Editing a minibinder against Moraxella H-NS

The target is an H-NS histone family protein from Moraxella.

Target sequence: MSIEEQSIEQLQATIKDAEAKIKQKKAQSLKDAYVQFKEIAKANGSTIEEILKVGKRVHKESKVAYRDPAEPKNVWAGRGRKPLWLEKALAEGKKLEDFAV

Starting binder: SKLEDDIGTFEGLIIVYSEILNDLEATPEGRKDPARIEYARQMLKLSHTMASVLREELAEANQ

Computed backbone of the complex, before any changes:
């Protein structure tokens, strides 16, 4: 095996290892978030099962119409009172269509 | 699929908690309840994390 072939093989192994670590970190992030969901639900007199049922129902009945690309957790279904994040953005001169999903 | 269903569930929760947070921020009474605002923010953040990671899993599964 040439030195160049060994170097390529080593780089491929490094990429594979990095990809495995990324996958492990994502799995840990899911586990951590799920544990926090369960703890917060319990503290508020609910269960994770009840919360997930609501999420499933709302998904079928409603869709996100607007989202802030700089802060994706800032969303609006396009009905009712405009959220503060959107009112601030419009006051700064941004347009509603800039946030359309 | 189970993955697509789960993504949808957490996308629904994003809507739920964003609306709760919006309602709390719209009134002086709501703005004086920082525990409930923090609850809504935490749940919103967790819902985004779940949906984001699951979407990446779906993209990898389809590759």
């Amino acid at each position: 095996m040439s030195i160049e072939e060994q170097s390529i093989e080593q780089l491929q192994a490094t990429i594979k290892d990095a990809e495995a670590k990324i996958k492990q970190k994502k799995a840990q992030s899911l586990k951590d978030a799920y544990v926090q969901f369960k703890e917060i639900a319990k503290a508020n007199g609910s269960t994770i099962e009840e919360i997930l049922k609501v999420g499933k129902r709302v998904h079928k009945e409603s869709k996100v119409a607007y989202r802030d690309p700089a802060e994706p957790k800032n969303v609006w279904a396009g009905r009712g009172r405009k959220p503060l994040w959107l009112e601030k953005a419009l006051a700064e001169g941004k347009k509603l269509e800039d946030f359309a999903v | 699929s189970k993955l697509e269903d789960d993504i949808g569930t957490f996308e629904g929760l994003i809507i739920v908690y964003s609306e709760i947070l919006n309602d709390l921020e719209a009134t002086p009474e709501g703005r004086k309840d920082p525990a409930r605002i923090e609850y809504a923010r935490q749940m919103l953040k967790l819902s985004h994390t779940m949906a984001s990671v699951l979407r990446e899993e779906l993209a990898e599964a389809n590759q």

All structures and binding effects here are predicted by a model, and none is an experimental finding.

Trial 1 makes the edit p.His48Phe in binder helix 3, where histidine rests against the target's loop residues Pro72 and Lys73. The calculation favors it, and this design becomes the current lead. Phe48 keeps the same partners, and its nonpolar ring probably suits proline and the lysine's hydrocarbon stem better.

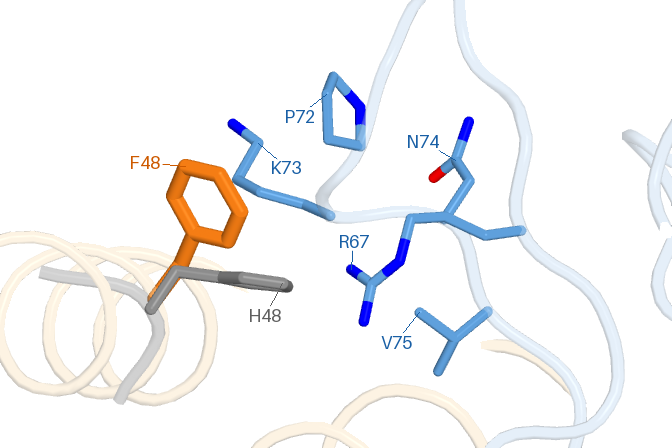
The edit p.His48Phe near target Pro72 and Lys73, with the old side chain gray, the new one orange and target residues blue. In every panel, a dashed line is a polar contact in that particular model; some don't hold up in repeat predictions, and the text doesn't count them.

Trial 2 combines p.Ala26Lys and p.Met50Ser. Ala26 touches target Arg81, while Met50 lies on target Leu30, Ala33 and Phe37. The pair is disfavored. Lys26 finds no stable partner, and Ser50 only grazes the methionine's patch. Charge repulsion and lost hydrophobic packing are both plausible causes.

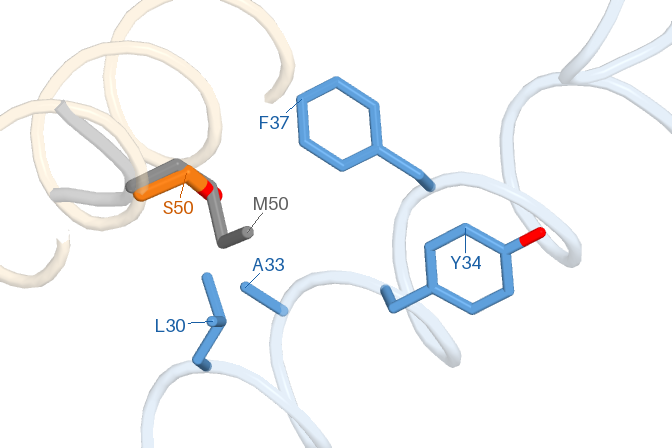
The edit p.Met50Ser beside target Leu30, Ala33 and Phe37.

Trial 3 brings p.Ala35Pro, away from the interface, and p.Val53Ile, where valine touches target Lys26 and Leu30. The calculation is indifferent, so the current lead stays. Pro35 makes no lasting contact, and Ile53 keeps Leu30 while trading Lys26 for Ser29, apparently an even exchange.

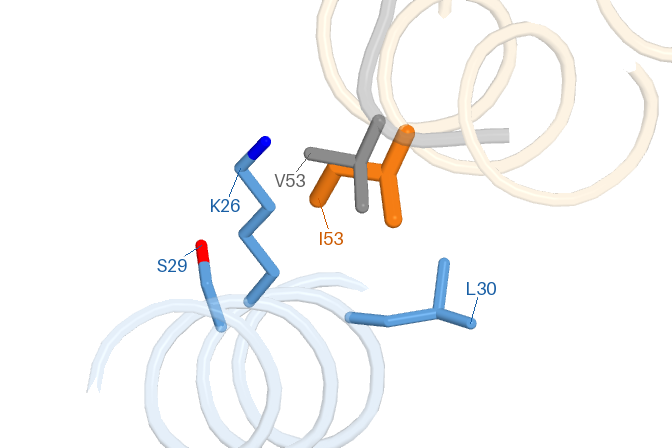
The edit p.Val53Ile with target Lys26, Ser29 and Leu30.

Trial 4 pairs p.Phe10Trp with p.Ser47Gly. Phe10 sits against target Phe37 and Leu52, and Ser47 brushes Phe37. This design is strongly disfavored. Trp10 keeps both partners and Gly47 has none, while binder Leu13, Met43 and Leu46 each lose some packing. The bulkier ring may displace its neighbors, or glycine may loosen helix 3.

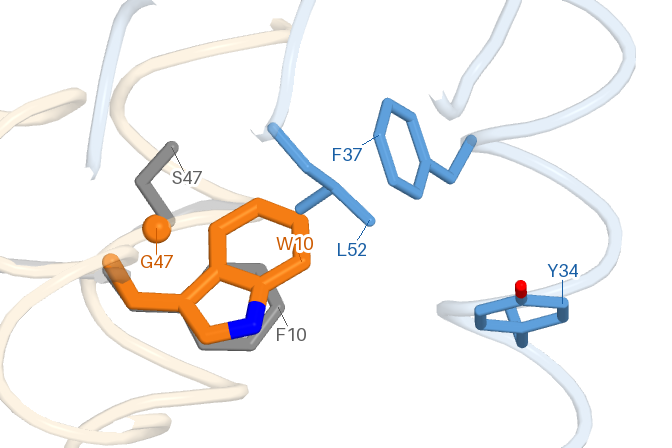
The edits p.Phe10Trp and p.Ser47Gly near target Tyr34, Phe37 and Leu52.

Trial 5 introduces p.Leu46His and p.Met50Arg. Both original residues cover target Ala33 and Phe37, with Leu46 also reaching Gln36 and Met50 reaching Leu30. The calculation strongly disfavors the result. It cannot place the binder reliably, so new contacts are unknown, but this largely hydrophobic face probably accommodates polar and charged groups poorly.

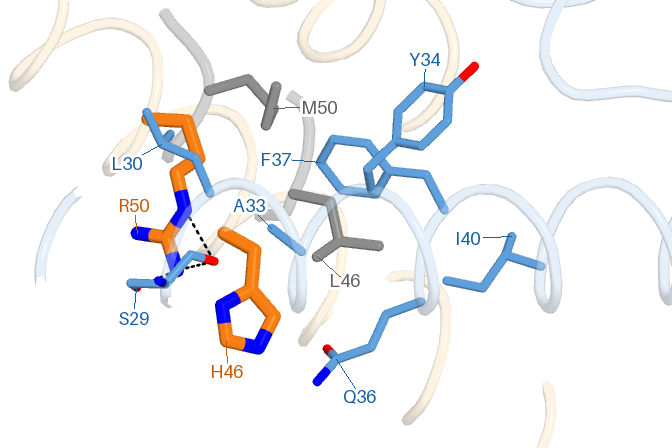
The edits p.Leu46His and p.Met50Arg by target Leu30, Ala33, Gln36 and Phe37.

Trial 6 is p.Asn22Asp, in binder helix 1. The asparagine hydrogen-bonds to the backbone of target Arg81 and leans on Pro83. The edit is disfavored. Asp22 holds no consistent contact, and binder Ile14 and Ile15 lose their packing on target Val75, Ser62 and Lys63. The neutral amide may help seat this helix against the target's loops.

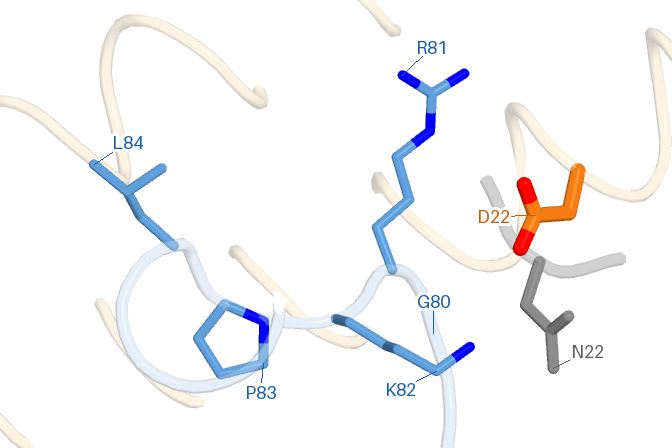
The edit p.Asn22Asp beside target Arg81 and Pro83.

Trial 7 reverses a charge with p.Glu11Lys, where glutamate only skims target His59. It is heavily disfavored by the calculation. Lys11 packs on His59 and the terminal Val101, hydrogen-bonding to the latter's backbone, but binder Ile14 and Ile15 leave target Val75, Lys63 and Val64. The new contacts seem to come at the price of a better arrangement.

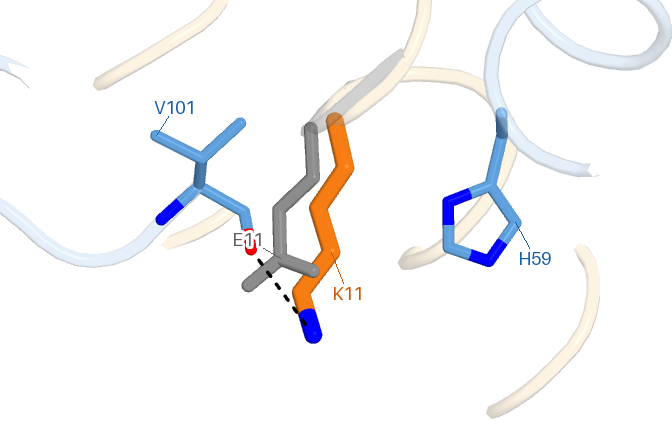
The edit p.Glu11Lys with target His59 and Val101.

Trial 8 joins p.Leu54Pro and p.Glu57Lys. Leu54 packs against target Leu30, which Glu57 just reaches. The calculation disfavors this pair by a wide margin. Neither replacement stays in contact, and binder Val53 and Glu60 let go of target Lys26. Proline may distort helix 3, and the added positive charge may also hurt.

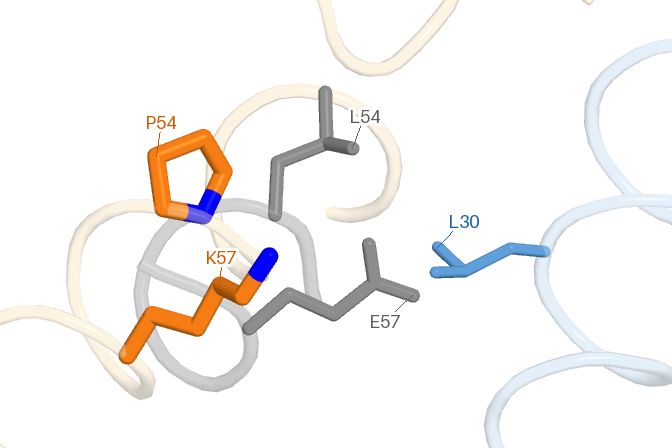
The edits p.Leu54Pro and p.Glu57Lys near target Leu30.

Trial 9 tests p.Glu25Val with p.Tyr39Glu. Glu25 touches target Leu84, and Tyr39 lies across target Ile40 and Asn44. The combination is disfavored. Glu39 retains Ile40 and hydrogen-bonds to Asn44, but Val25 loses Leu84, and the salt bridge from binder Asp23 to target Arg81 opens. The new bond perhaps cannot repay the lost packing.

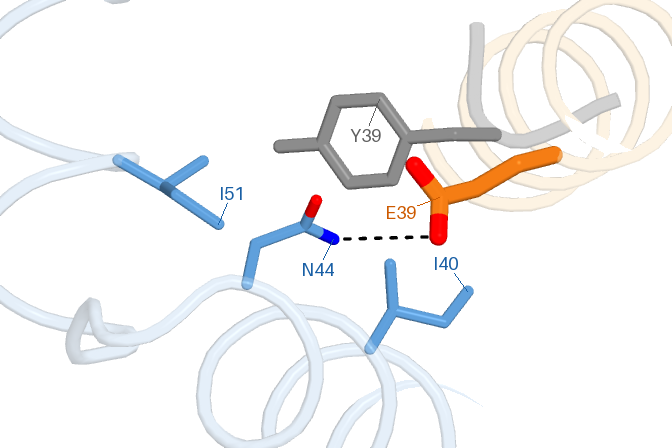
The edit p.Tyr39Glu beside target Ile40 and Asn44.

Trial 10 applies p.Ala26Ser to the alanine touching target Arg81. It is neither favored nor disfavored, and is not kept. Ser26 preserves the contact, probably because it is similarly small. Binder Asp23 loses its salt bridge to Arg81, while binder Glu11 gains one to target Arg67.

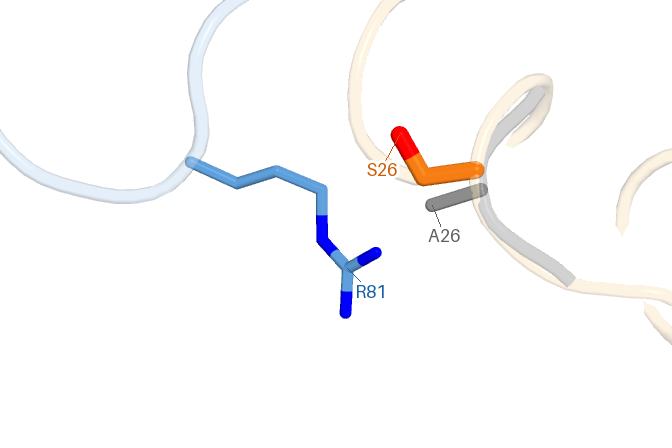
The edit p.Ala26Ser next to target Arg81.

Trial 11, p.Glu56Val, replaces a glutamate that forms a salt bridge with target Lys26. The calculation shows no real preference, leaving the current lead in place. Val56 scarcely reaches the lysine, and binder Val53 loses it too, suggesting that this bridge contributes little.

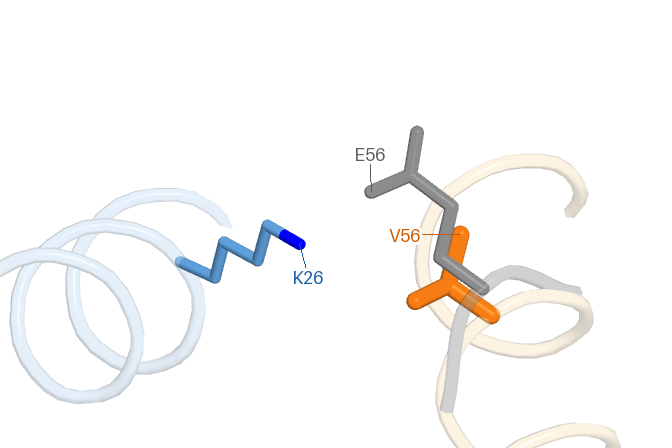
The edit p.Glu56Val next to target Lys26.

Trial 12 combines p.Phe10Tyr, at the ring contacting target Phe37 and Leu52, with p.Ala26Ser, beside target Arg81. The calculation favors the pair, and both edits enter the current lead. Each residue keeps its partners, though binder Asp23 again loses its salt bridge. Since serine alone made little difference, tyrosine is the likelier source of the gain. The contacts do not reveal what its hydroxyl adds.

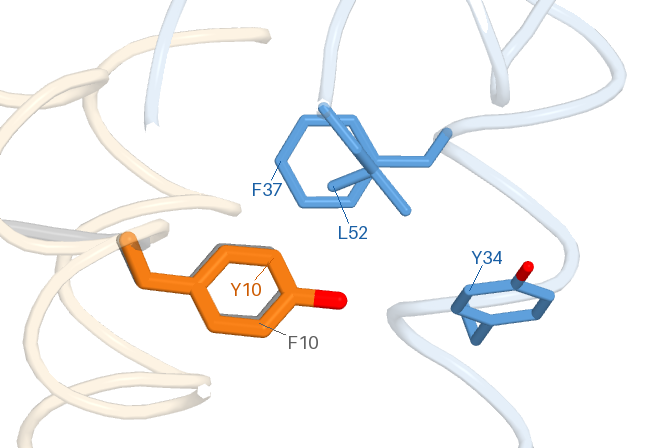
The edit p.Phe10Tyr among target Tyr34, Phe37 and Leu52.

Trial 13 tries p.Asn22Asp together with p.Val53Ile. Asn22 holds target Arg81 and Pro83, and Val53 meets target Lys26 and Leu30. The design is disfavored relative to the current lead. Ile53 shifts toward Ser29 as before, Asp22 disengages, and binder Ile14 and Ile15 repeat their losses from trial 6. That resemblance points to the aspartate.

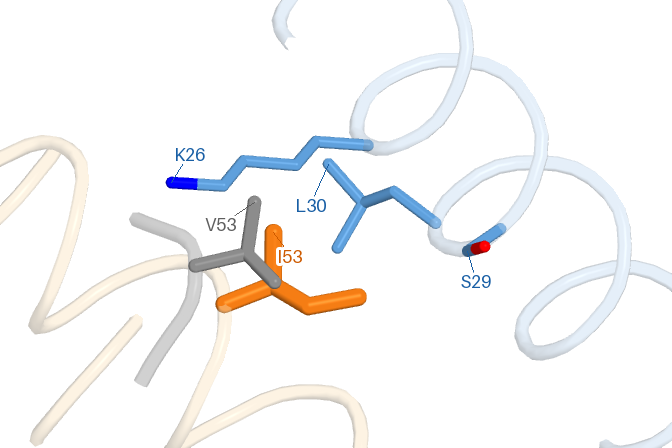
The edit p.Val53Ile with target Lys26, Ser29 and Leu30.

Trial 14 makes p.Val16Ile and p.Met43Arg. Val16 rests on target Val58, and Met43 nestles among target Phe37, Ile40 and Ile51. The outcome is strongly disfavored. Ile16 hardly meets Val58, and Arg43 retains only Ile40. Putting a charge in a hydrophobic cluster is a likely cost, although neither edit is tested alone.

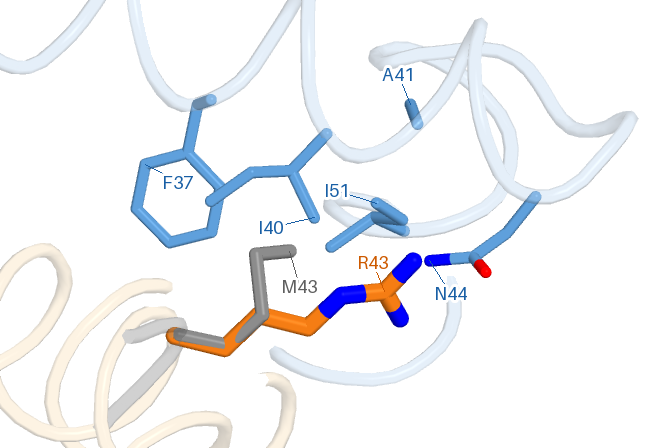
The edit p.Met43Arg by target Phe37, Ile40 and Ile51.

Trial 15 applies p.Asn22Asp alone to the current lead, replacing the amide that contacts target Arg81 and Pro83. The calculation disfavors it here too. Asp22 only grazes Arg81. Binder Ile15 picks up target Arg79, but the familiar losses at Ile14 and Ile15 recur, suggesting a shift of helix 1 against the loops.

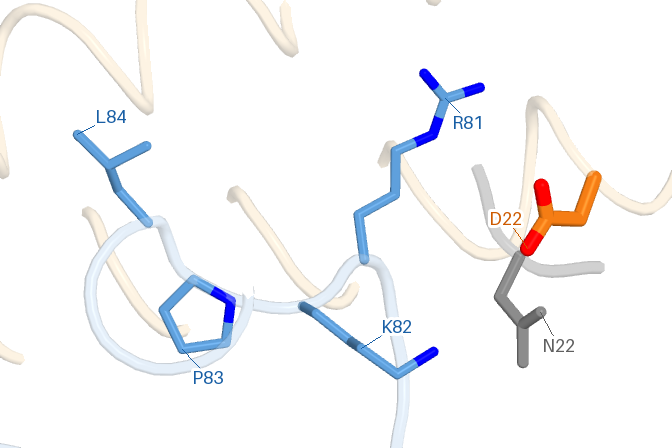
The edit p.Asn22Asp near target Arg81, Lys82 and Pro83.

Trial 16 couples p.Tyr17Phe, where tyrosine lightly touches target Ile51, with p.Asn22Asp, at the contact with target Arg81 and Pro83. This pairing is disfavored. Phe17 packs on Ile51, and Asp22 now makes both a backbone hydrogen bond and a salt bridge with Arg81. Yet Pro83 is released, and binder Ile14 and Ile15 suffer the same losses. Pairing the charges apparently does not make up for that packing.

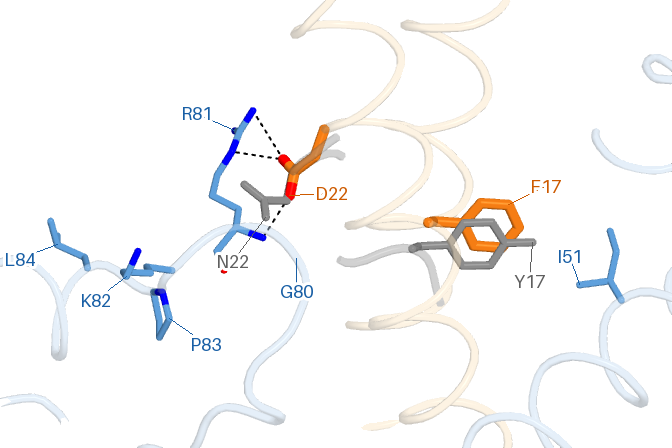
The edits p.Tyr17Phe and p.Asn22Asp with target Ile51, Arg81 and Pro83.

Trial 17 is p.Ser26Asp, at the serine touching target Arg81. It is disfavored by the calculation. Asp26 packs on Arg81 and Leu84, and binder Asp23 regains its salt bridge, so the contacts do not explain the result. The position may simply prefer a small, uncharged residue.

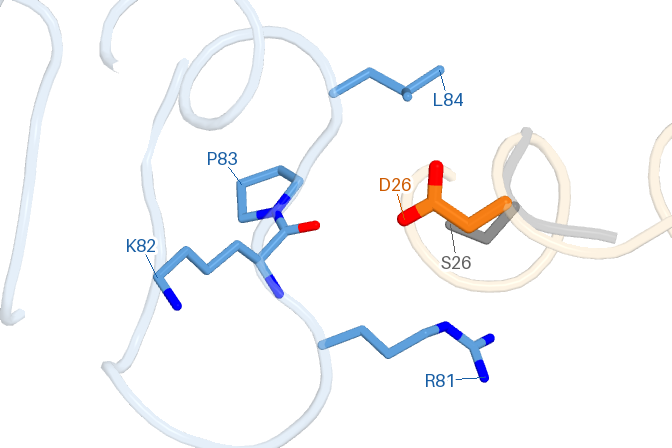
The edit p.Ser26Asp near target Arg81 and Leu84.

The best design overall comes from trial 12 and carries p.Phe10Tyr, p.Ala26Ser and p.His48Phe. The calculation strongly favors it over the start and predicts its interface with confidence.

Final binder: SKLEDDIGTYEGLIIVYSEILNDLESTPEGRKDPARIEYARQMLKLSFTMASVLREELAEANQ

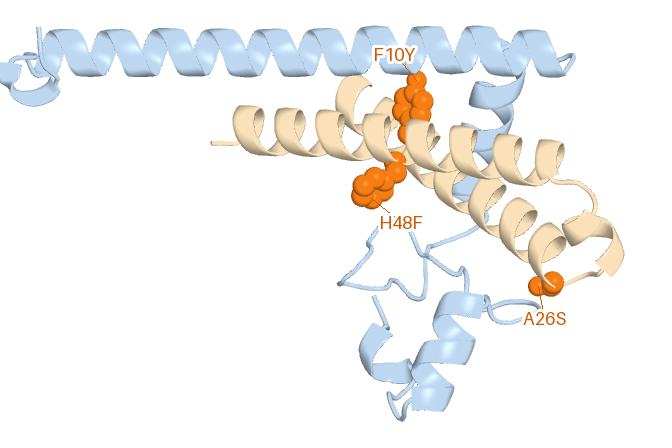
The final complex, with the target pale blue, the binder pale orange and side chains that differ from the start as orange spheres.

The predictions favor a binder that covers the target's helical face, around Leu30, Ala33, Phe37, Ile40, Ile51 and Leu52, with hydrophobic side chains. Binder Leu13, Met43, Leu46, Met50 and Leu54 supply these, alongside aromatic rings at positions 10 and 39, with tyrosine apparently best at 10. Against the target's loops, the predictions favor phenylalanine at binder position 48, asparagine at 22, alanine or serine at 26, and undisturbed packing by Ile14 and Ile15. Binder positions 53 and 56 appear more tolerant.

The predictions argue against lysine at binder position 11 and aspartate at 22 or 26, despite the nearby target Arg81. With less certainty, because these edits came in pairs, they discourage polar or charged residues at 43, 46 and 50, tryptophan at 10, glycine at 47 and proline at 54. On this target, preserved packing seems to count for more in the model than an added salt bridge or hydrogen bond.